A binder that settles against the side of a helical protein has to cover greasy side chains without leaving the polar groups among them stripped of water and short of partners. The site considered here, on a reverse transcriptase zinc-binding domain-containing protein from Brachypodium distachyon, posed this problem. Its helices and loops set valines, leucines and a phenylalanine beside glutamine, histidine and charged residues.

Target sequence: MDEDINHLMLGCVVSRQIWFSVLDRWEKREWVPGALSTMADWWPSLDAGGRKNRRNLNTAVTLVCWSIWKHRNAVVFDGATPSVSQVLRVISQEGDAWPRQRAS

Starting binder, a nanobody (VHH): QVQLQESGGGLVQAGGSLRLSCAASGITSDNYMMAWYRQTPGKQRERIAIIYSFGLTDYVDSVKGRFTISRDDAKNTMYLQMNSLIPEDTAVYYCNLEEASYFTLPEFWGRGTQVTVSS

Co-folded model of the target and the binder:
């Protein structure tokens, strides 16, 4: 199966690089998904350490997923070339919410 | 079509150093990740170091502090600097490349280069 939600968000080469970079910056390399991870198992397994932190984590994970989905659509429908750095740039511009909210 | 060529393997005394190179050709994107694997007879191939398109690296514990992976994007070439070599590092070392894709997992391998560490 070349494309399903788990492959798109977690397992493909673009997403694996994005998650490694994001999670390394959050100092959470132990959260890096595997090639066969599923959204249903992986996302709930992340230990945010409280209700406020869970909300902030869910917002940050949603931003990353949205950025991946938007970029994949640009590749598929607009002929864009896959670019890990461009997705990371979008994520950085739209949200440092997880690290910044954790500091509050 | 992506093709990978390893070089730099050979015989070295324990405590010595080697630098492996992997030159990649036929790449269609600069968004690829590369890794070094090694294999000893009778064992499964193991990934020992990885470098991502954005330059972050990761290592298995047995080589941390002794091996350094790096890449030269202008030459599409990856390197493995291997210091403080021990006989247990004796193996065939393989270059691995995965190109960025949403639809498949295009994975390419080199033919391997032998590293032998004598005591």

All structures and outcomes below were computed by prediction, and none was measured in an assay. Residues are numbered sequentially along each chain, without an antibody numbering scheme.

The starting nanobody used all three of its binding loops. CDR1 reached target V13, Q17 and P82, while CDR2 lay along the helix bearing target Q17 and F20. From CDR3, binder E98 paired with target R16 and binder Y102 sat among several helical residues. Each round made one change to the running best, which at first was this starting design.

## Round 1: Y102→W

Binder Y102 was replaced by tryptophan. The tyrosine had been nestled among target L8, C12, V14, I68, H71, R72 and V75, with a hydrogen bond to H71 and another, through its backbone, to target H7.

The change was predicted to destabilize the complex severely and was discarded. The variant could not be placed on the target with confidence, so its contacts were unknown. A pocket that accommodated tyrosine probably had little room for a double ring, and tryptophan also lacked the hydroxyl suited to pairing with histidine.

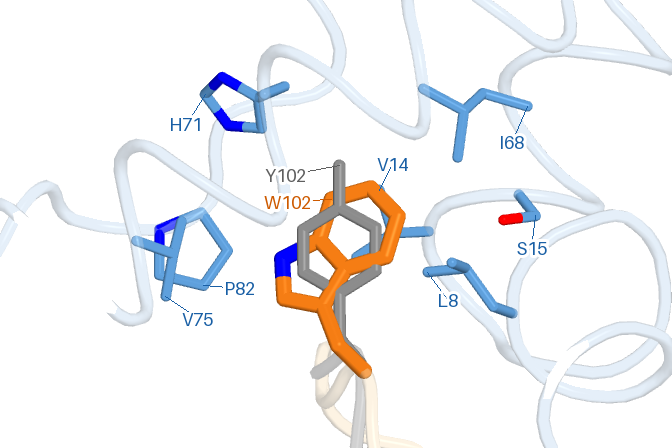
Y102→W, with the old side chain in gray, the new one in orange, and target residues including L8, V14, I68, H71 and V75 in blue. In every panel, a dashed line is a polar contact in that particular model; the text goes by what most predictions agree on, which may be fewer bonds.

## Round 2: A100→W

Tryptophan next took the place of binder A100, a CDR3 residue that only grazed target V13, V14 and P82.

A large destabilization was predicted, and the starting design remained the running best. No reliable arrangement of the two proteins emerged. Light contact need not mean spare room: the alanine may have occupied a gap far too narrow for an indole ring.

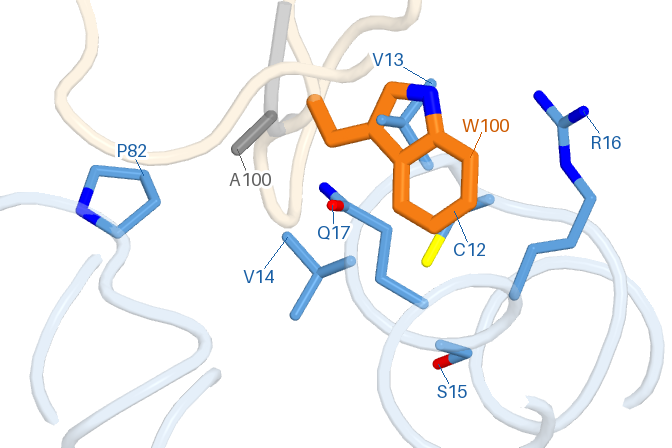
A100→W, laid onto the earlier design's pose, near target V13, V14, Q17 and P82.

## Round 3: N31→S

In CDR1, binder N31 had formed a hydrogen bond to the backbone of target P82. It was shortened to serine.

This change was predicted to stabilize the complex, and the variant became the running best. S31 rested against target V84 and hydrogen-bonded to that residue's backbone, while its own backbone bonded to target Q17. The shorter polar side chain plausibly let the loop settle closer while still satisfying an exposed backbone group.

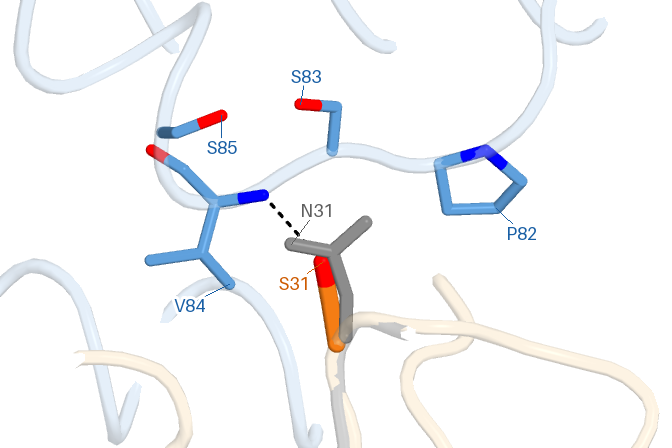
N31→S beside target P82, S83, V84 and S85.

## Round 4: A100→V

Binder A100, still in glancing contact with target V13, V14 and P82, was changed to valine.

The prediction was a much less stable complex, so alanine stayed. Valine brushed the same residues and target Q17 without packing firmly on any. Meanwhile, binder S31 lost its backbone bond to Q17 and its packing against target V84. Even a small branched side chain appeared to wedge the surfaces apart, at a cost to the neighboring loop.

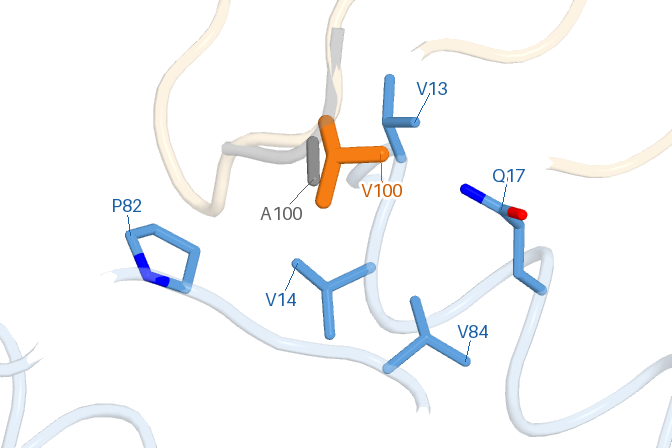
A100→V among target V13, V14, Q17, P82 and V84.

## Round 5: Y52→V

The ring of binder Y52, in CDR2, had lain against target Q17 and F20. Valine was put in its place.

Valine was predicted to destabilize the complex and was not kept. It still touched both residues, but binder D58 no longer packed against F20. A short branched group probably covered this patch less well than a flat ring, even though its partners were the same.

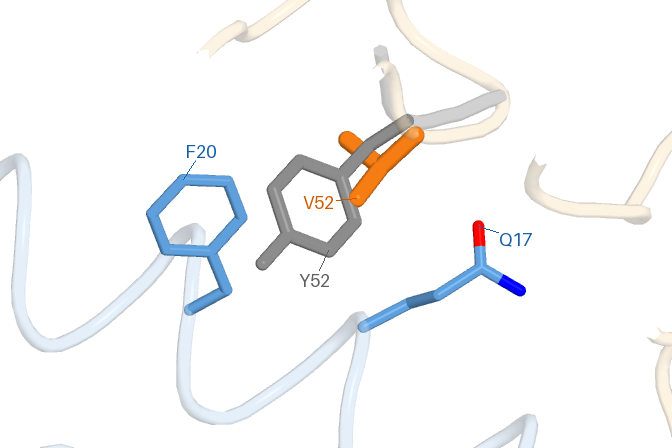
Y52→V facing target Q17 and F20.

## Round 6: M33→F

Phenylalanine was substituted for binder M33, the CDR1 residue that had pressed against target V13 and Q17.

The running best was retained, because the change was predicted to destabilize the complex greatly. There was no trustworthy pose to inspect. Methionine can bend to follow the surface of a helix, and a rigid, wider ring may have been unable to fit the same space despite being similarly hydrophobic.

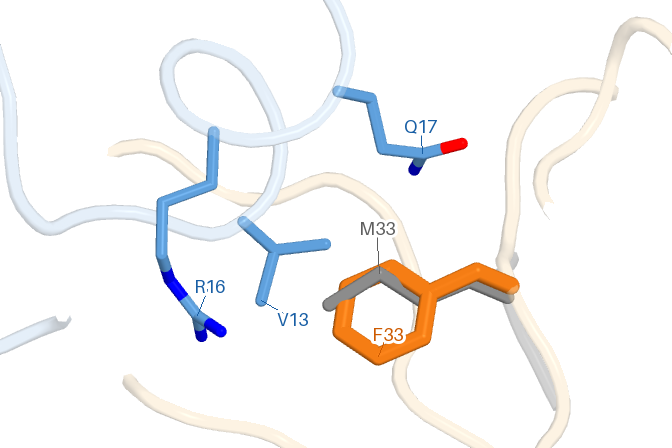
M33→F near target V13, R16 and Q17.

## Round 7: S29→G

Binder S29, which made only faint contact with target P82 from CDR1, was reduced to glycine.

Predicted stability was essentially unchanged, and the running best kept its serine. Glycine made no persistent contact with the target. The serine side chain had probably contributed little, so that removing it cost little.

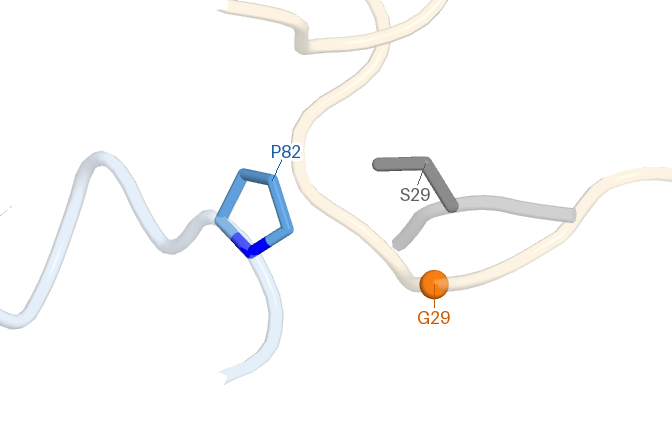
S29→G next to target P82.

## Round 8: F54→Y

In the running best, binder F54 of CDR2 leaned on target V84 and L88. Changing it to tyrosine added a hydroxyl to the ring.

The addition was predicted to stabilize the complex and was carried forward with S31. Y54 kept both hydrophobic contacts, packed against target Q17 and S21, and hydrogen-bonded to the backbone of each. Tyrosine seemed well matched to this boundary, where its ring could cover nonpolar side chains while its polar tip found partners on the adjacent helix.

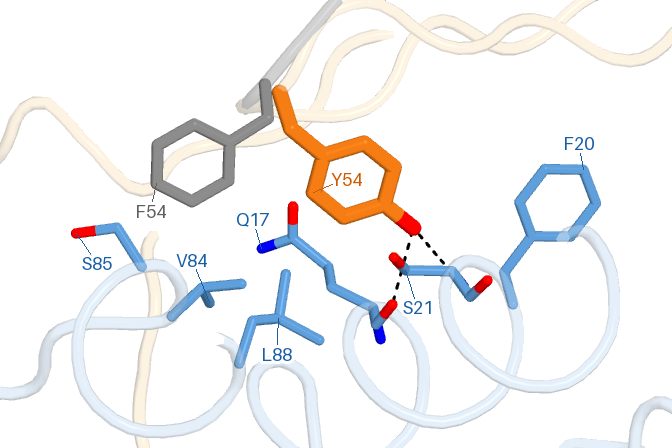
F54→Y among target Q17, F20, S21, V84 and L88.

## Round 9: Y52→E

Glutamate was tried in place of binder Y52, whose ring still covered target Q17 and F20.

It was predicted to destabilize the complex sharply, and tyrosine was retained. E52 touched the same pair, but binder S31 lost its backbone bond to Q17, and binder Y54 lost its bonds to the backbone of target Q17 and S21. Binder Y102 gained contact with target I68, which evidently did not compensate. A carboxylate is costly to remove from water, and placing one against F20 may have shifted the surrounding loops.

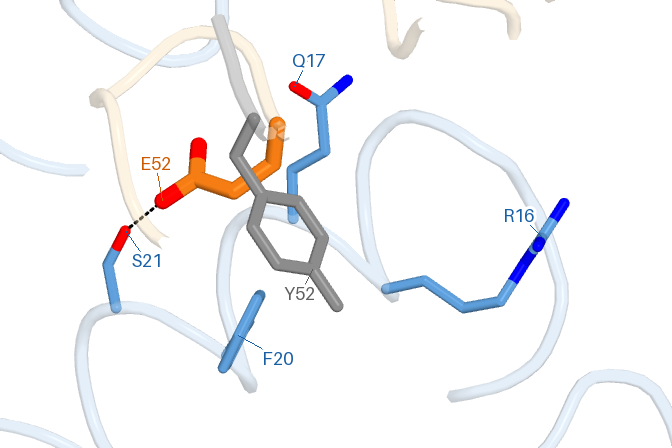
Y52→E near target R16, Q17, F20 and S21.

## Round 10: Y32→D

Binder Y32, a CDR1 residue that just skimmed target Q17, was changed to aspartate.

The complex was predicted to be about as stable as before, and the change was not adopted. Aspartate likewise skimmed Q17, and binder Y102 gained contact with target I68. Tolerance of so different a side chain suggested that position 32 contributed little to the interface, although both its neighbors in the sequence touched the target.

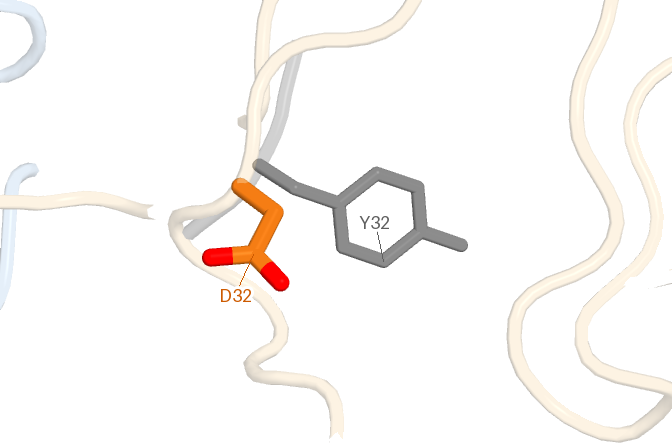
Y32→D, with no target residue close enough to be drawn.

## Round 11: Y52→W

Binder Y52 was enlarged to tryptophan, altering the aromatic surface that had met target Q17 and F20.

The predicted effect was destabilizing, which left the running best as it was. W52 maintained both contacts and also reached target R16. The contacts alone did not explain the loss, though the larger ring may have fitted less comfortably.

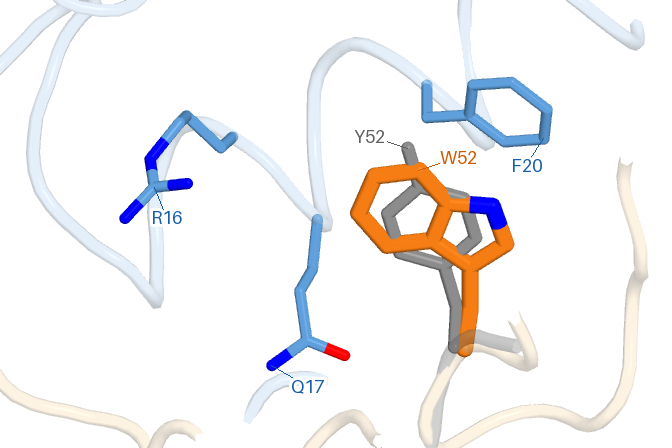
Y52→W beside target R16, Q17 and F20.

## Round 12: D58→Y

Binder D58, in CDR2, had formed a salt bridge with target R29 and rested against target F20. It was replaced by tyrosine.

Tyrosine was predicted to destabilize the complex by a wide margin and was dropped. The variant had no dependable placement on the target. Loss of the negative charge opposite R29 was a likely cause, although the added bulk could also have contributed.

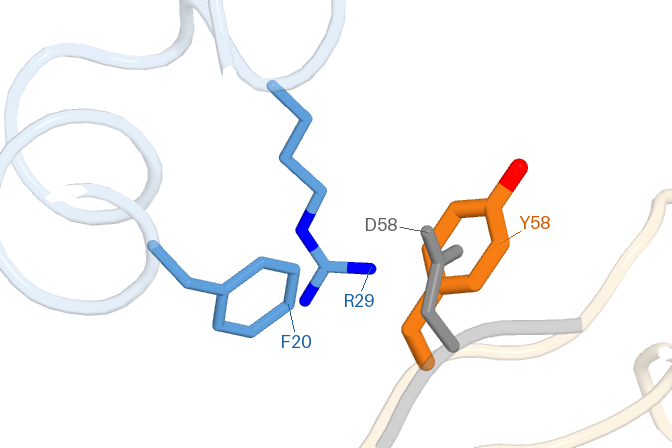
D58→Y near target F20 and R29.

## Round 13: Y52→F

Changing binder Y52 to phenylalanine removed the hydroxyl from the ring that lay on target Q17 and F20.

A more stable complex was predicted, and F52 joined S31 and Y54 in the running best. Its partners were still Q17 and F20, so no new contact accounted for the gain. Taken with valine, glutamate and tryptophan, the result suggested a preference for a single nonpolar ring. The tyrosine hydroxyl may have been partly shielded from water without gaining a hydrogen bond, in contrast to the one at position 54.

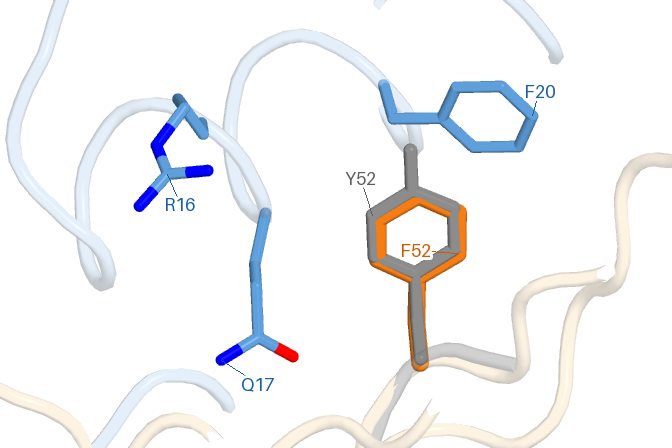
Y52→F facing target R16, Q17 and F20.

## Round 14: A100→N

Asparagine introduced a polar side chain at binder A100, which had lightly touched target V13, V14 and P82.

The change was predicted to be strongly destabilizing and was set aside. N100 packed against V14 and hydrogen-bonded to target Q17. However, binder S31 lost its hydrogen bonds to target Q17 and V84, and the backbone of binder T57 lost its bond to target R29. As with tryptophan and valine, the simplest inference was that a residue larger than alanine disturbed the seating of the nanobody.

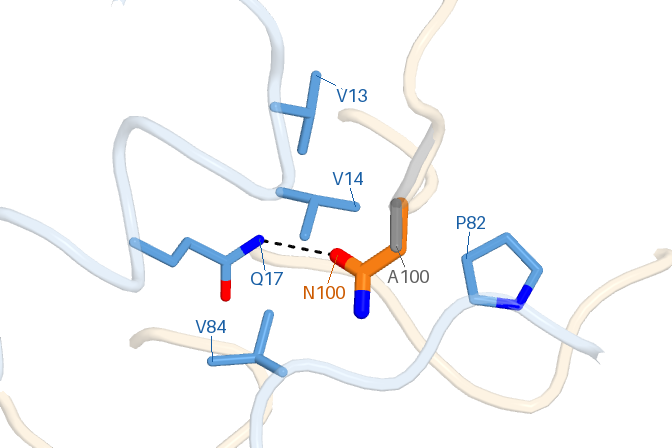
A100→N among target V13, V14, Q17, P82 and V84.

## Round 15: S53→R

Binder S53, in CDR2, had hydrogen-bonded to target Q17 through both its backbone and its side chain. It was changed to arginine.

Arginine brought a large predicted destabilization, so serine remained. No confident structure of the complex was obtained. The long, charged side chain probably could neither reproduce the close bond made by serine nor fit among the residues gathered around Q17.

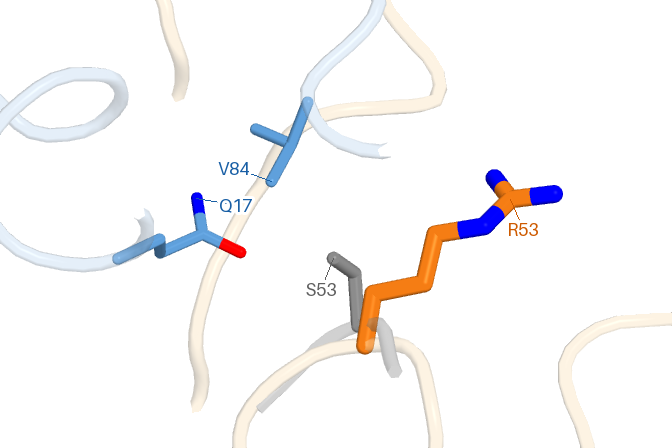
S53→R near target Q17 and V84.

## Round 16: L56→K

Lysine replaced binder L56, a CDR2 residue that had lain against target F20 and D24.

The change was predicted to destabilize the complex substantially, and leucine was kept. K56 still touched F20 and formed a salt bridge with D24, so the contacts offered no obvious reason for the loss. An exposed ion pair often yields little because water competes for both charges, and this one may not have repaid the loss of leucine's branched hydrophobic surface.

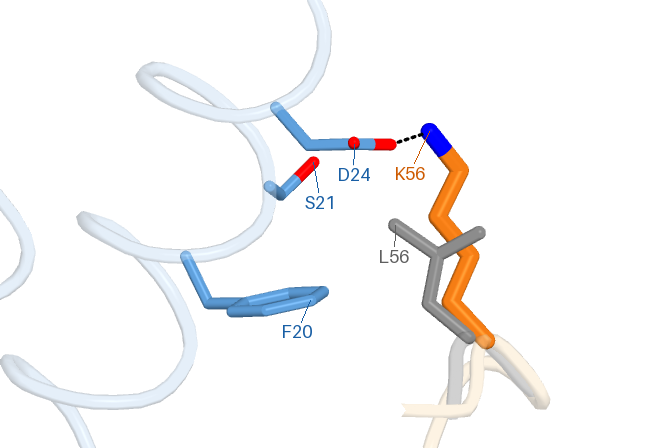
L56→K beside target F20, S21 and D24.

## The resulting design and the target's preferences

The best design overall carried N31→S, Y52→F and F54→Y, which together were predicted to stabilize the complex greatly relative to the start. Its interface was modelled with confidence.

Final sequence: QVQLQESGGGLVQAGGSLRLSCAASGITSDSYMMAWYRQTPGKQRERIAIIFSYGLTDYVDSVKGRFTISRDDAKNTMYLQMNSLIPEDTAVYYCNLEEASYFTLPEFWGRGTQVTVSS

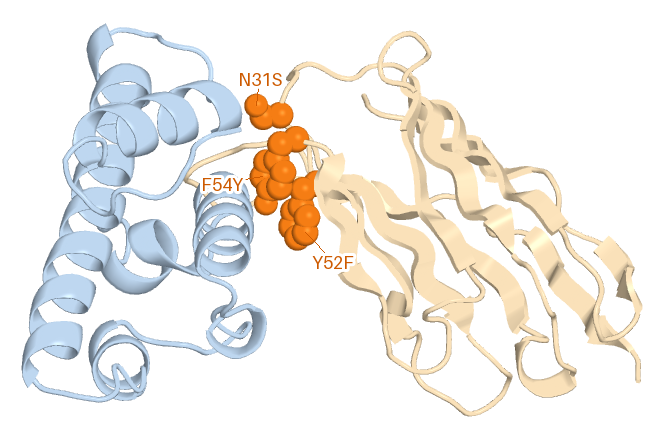
The whole final complex, with the target in pale blue, the binder in pale orange, and the side chains that differ from the start as orange spheres.

The predictions favored a binder that surrounded target Q17 and F20 with closely fitted side chains. On the binder, this meant small polar serines at 31 and 53, flexible methionine at 33, a plain phenyl ring at 52 and hydrophobic leucine at 56. Tyrosine was favored where it could both pack and hydrogen-bond, at 54 and in the pocket around 102. Acidic binder residues D58 and E98 paired with target R29 and R16, respectively, although E98 was never varied.

Binder positions 29 and 32 each tolerated the one change tried, whereas position 100 favored alanine over every larger residue tested. The changes to avoid, according to the predictions, were added bulk at 33, 53, 100 or 102, a smaller, larger or acidic replacement for the ring at 52, and loss of the acid at 58. They also argued against trading the hydrophobic packing at 56 for a salt bridge.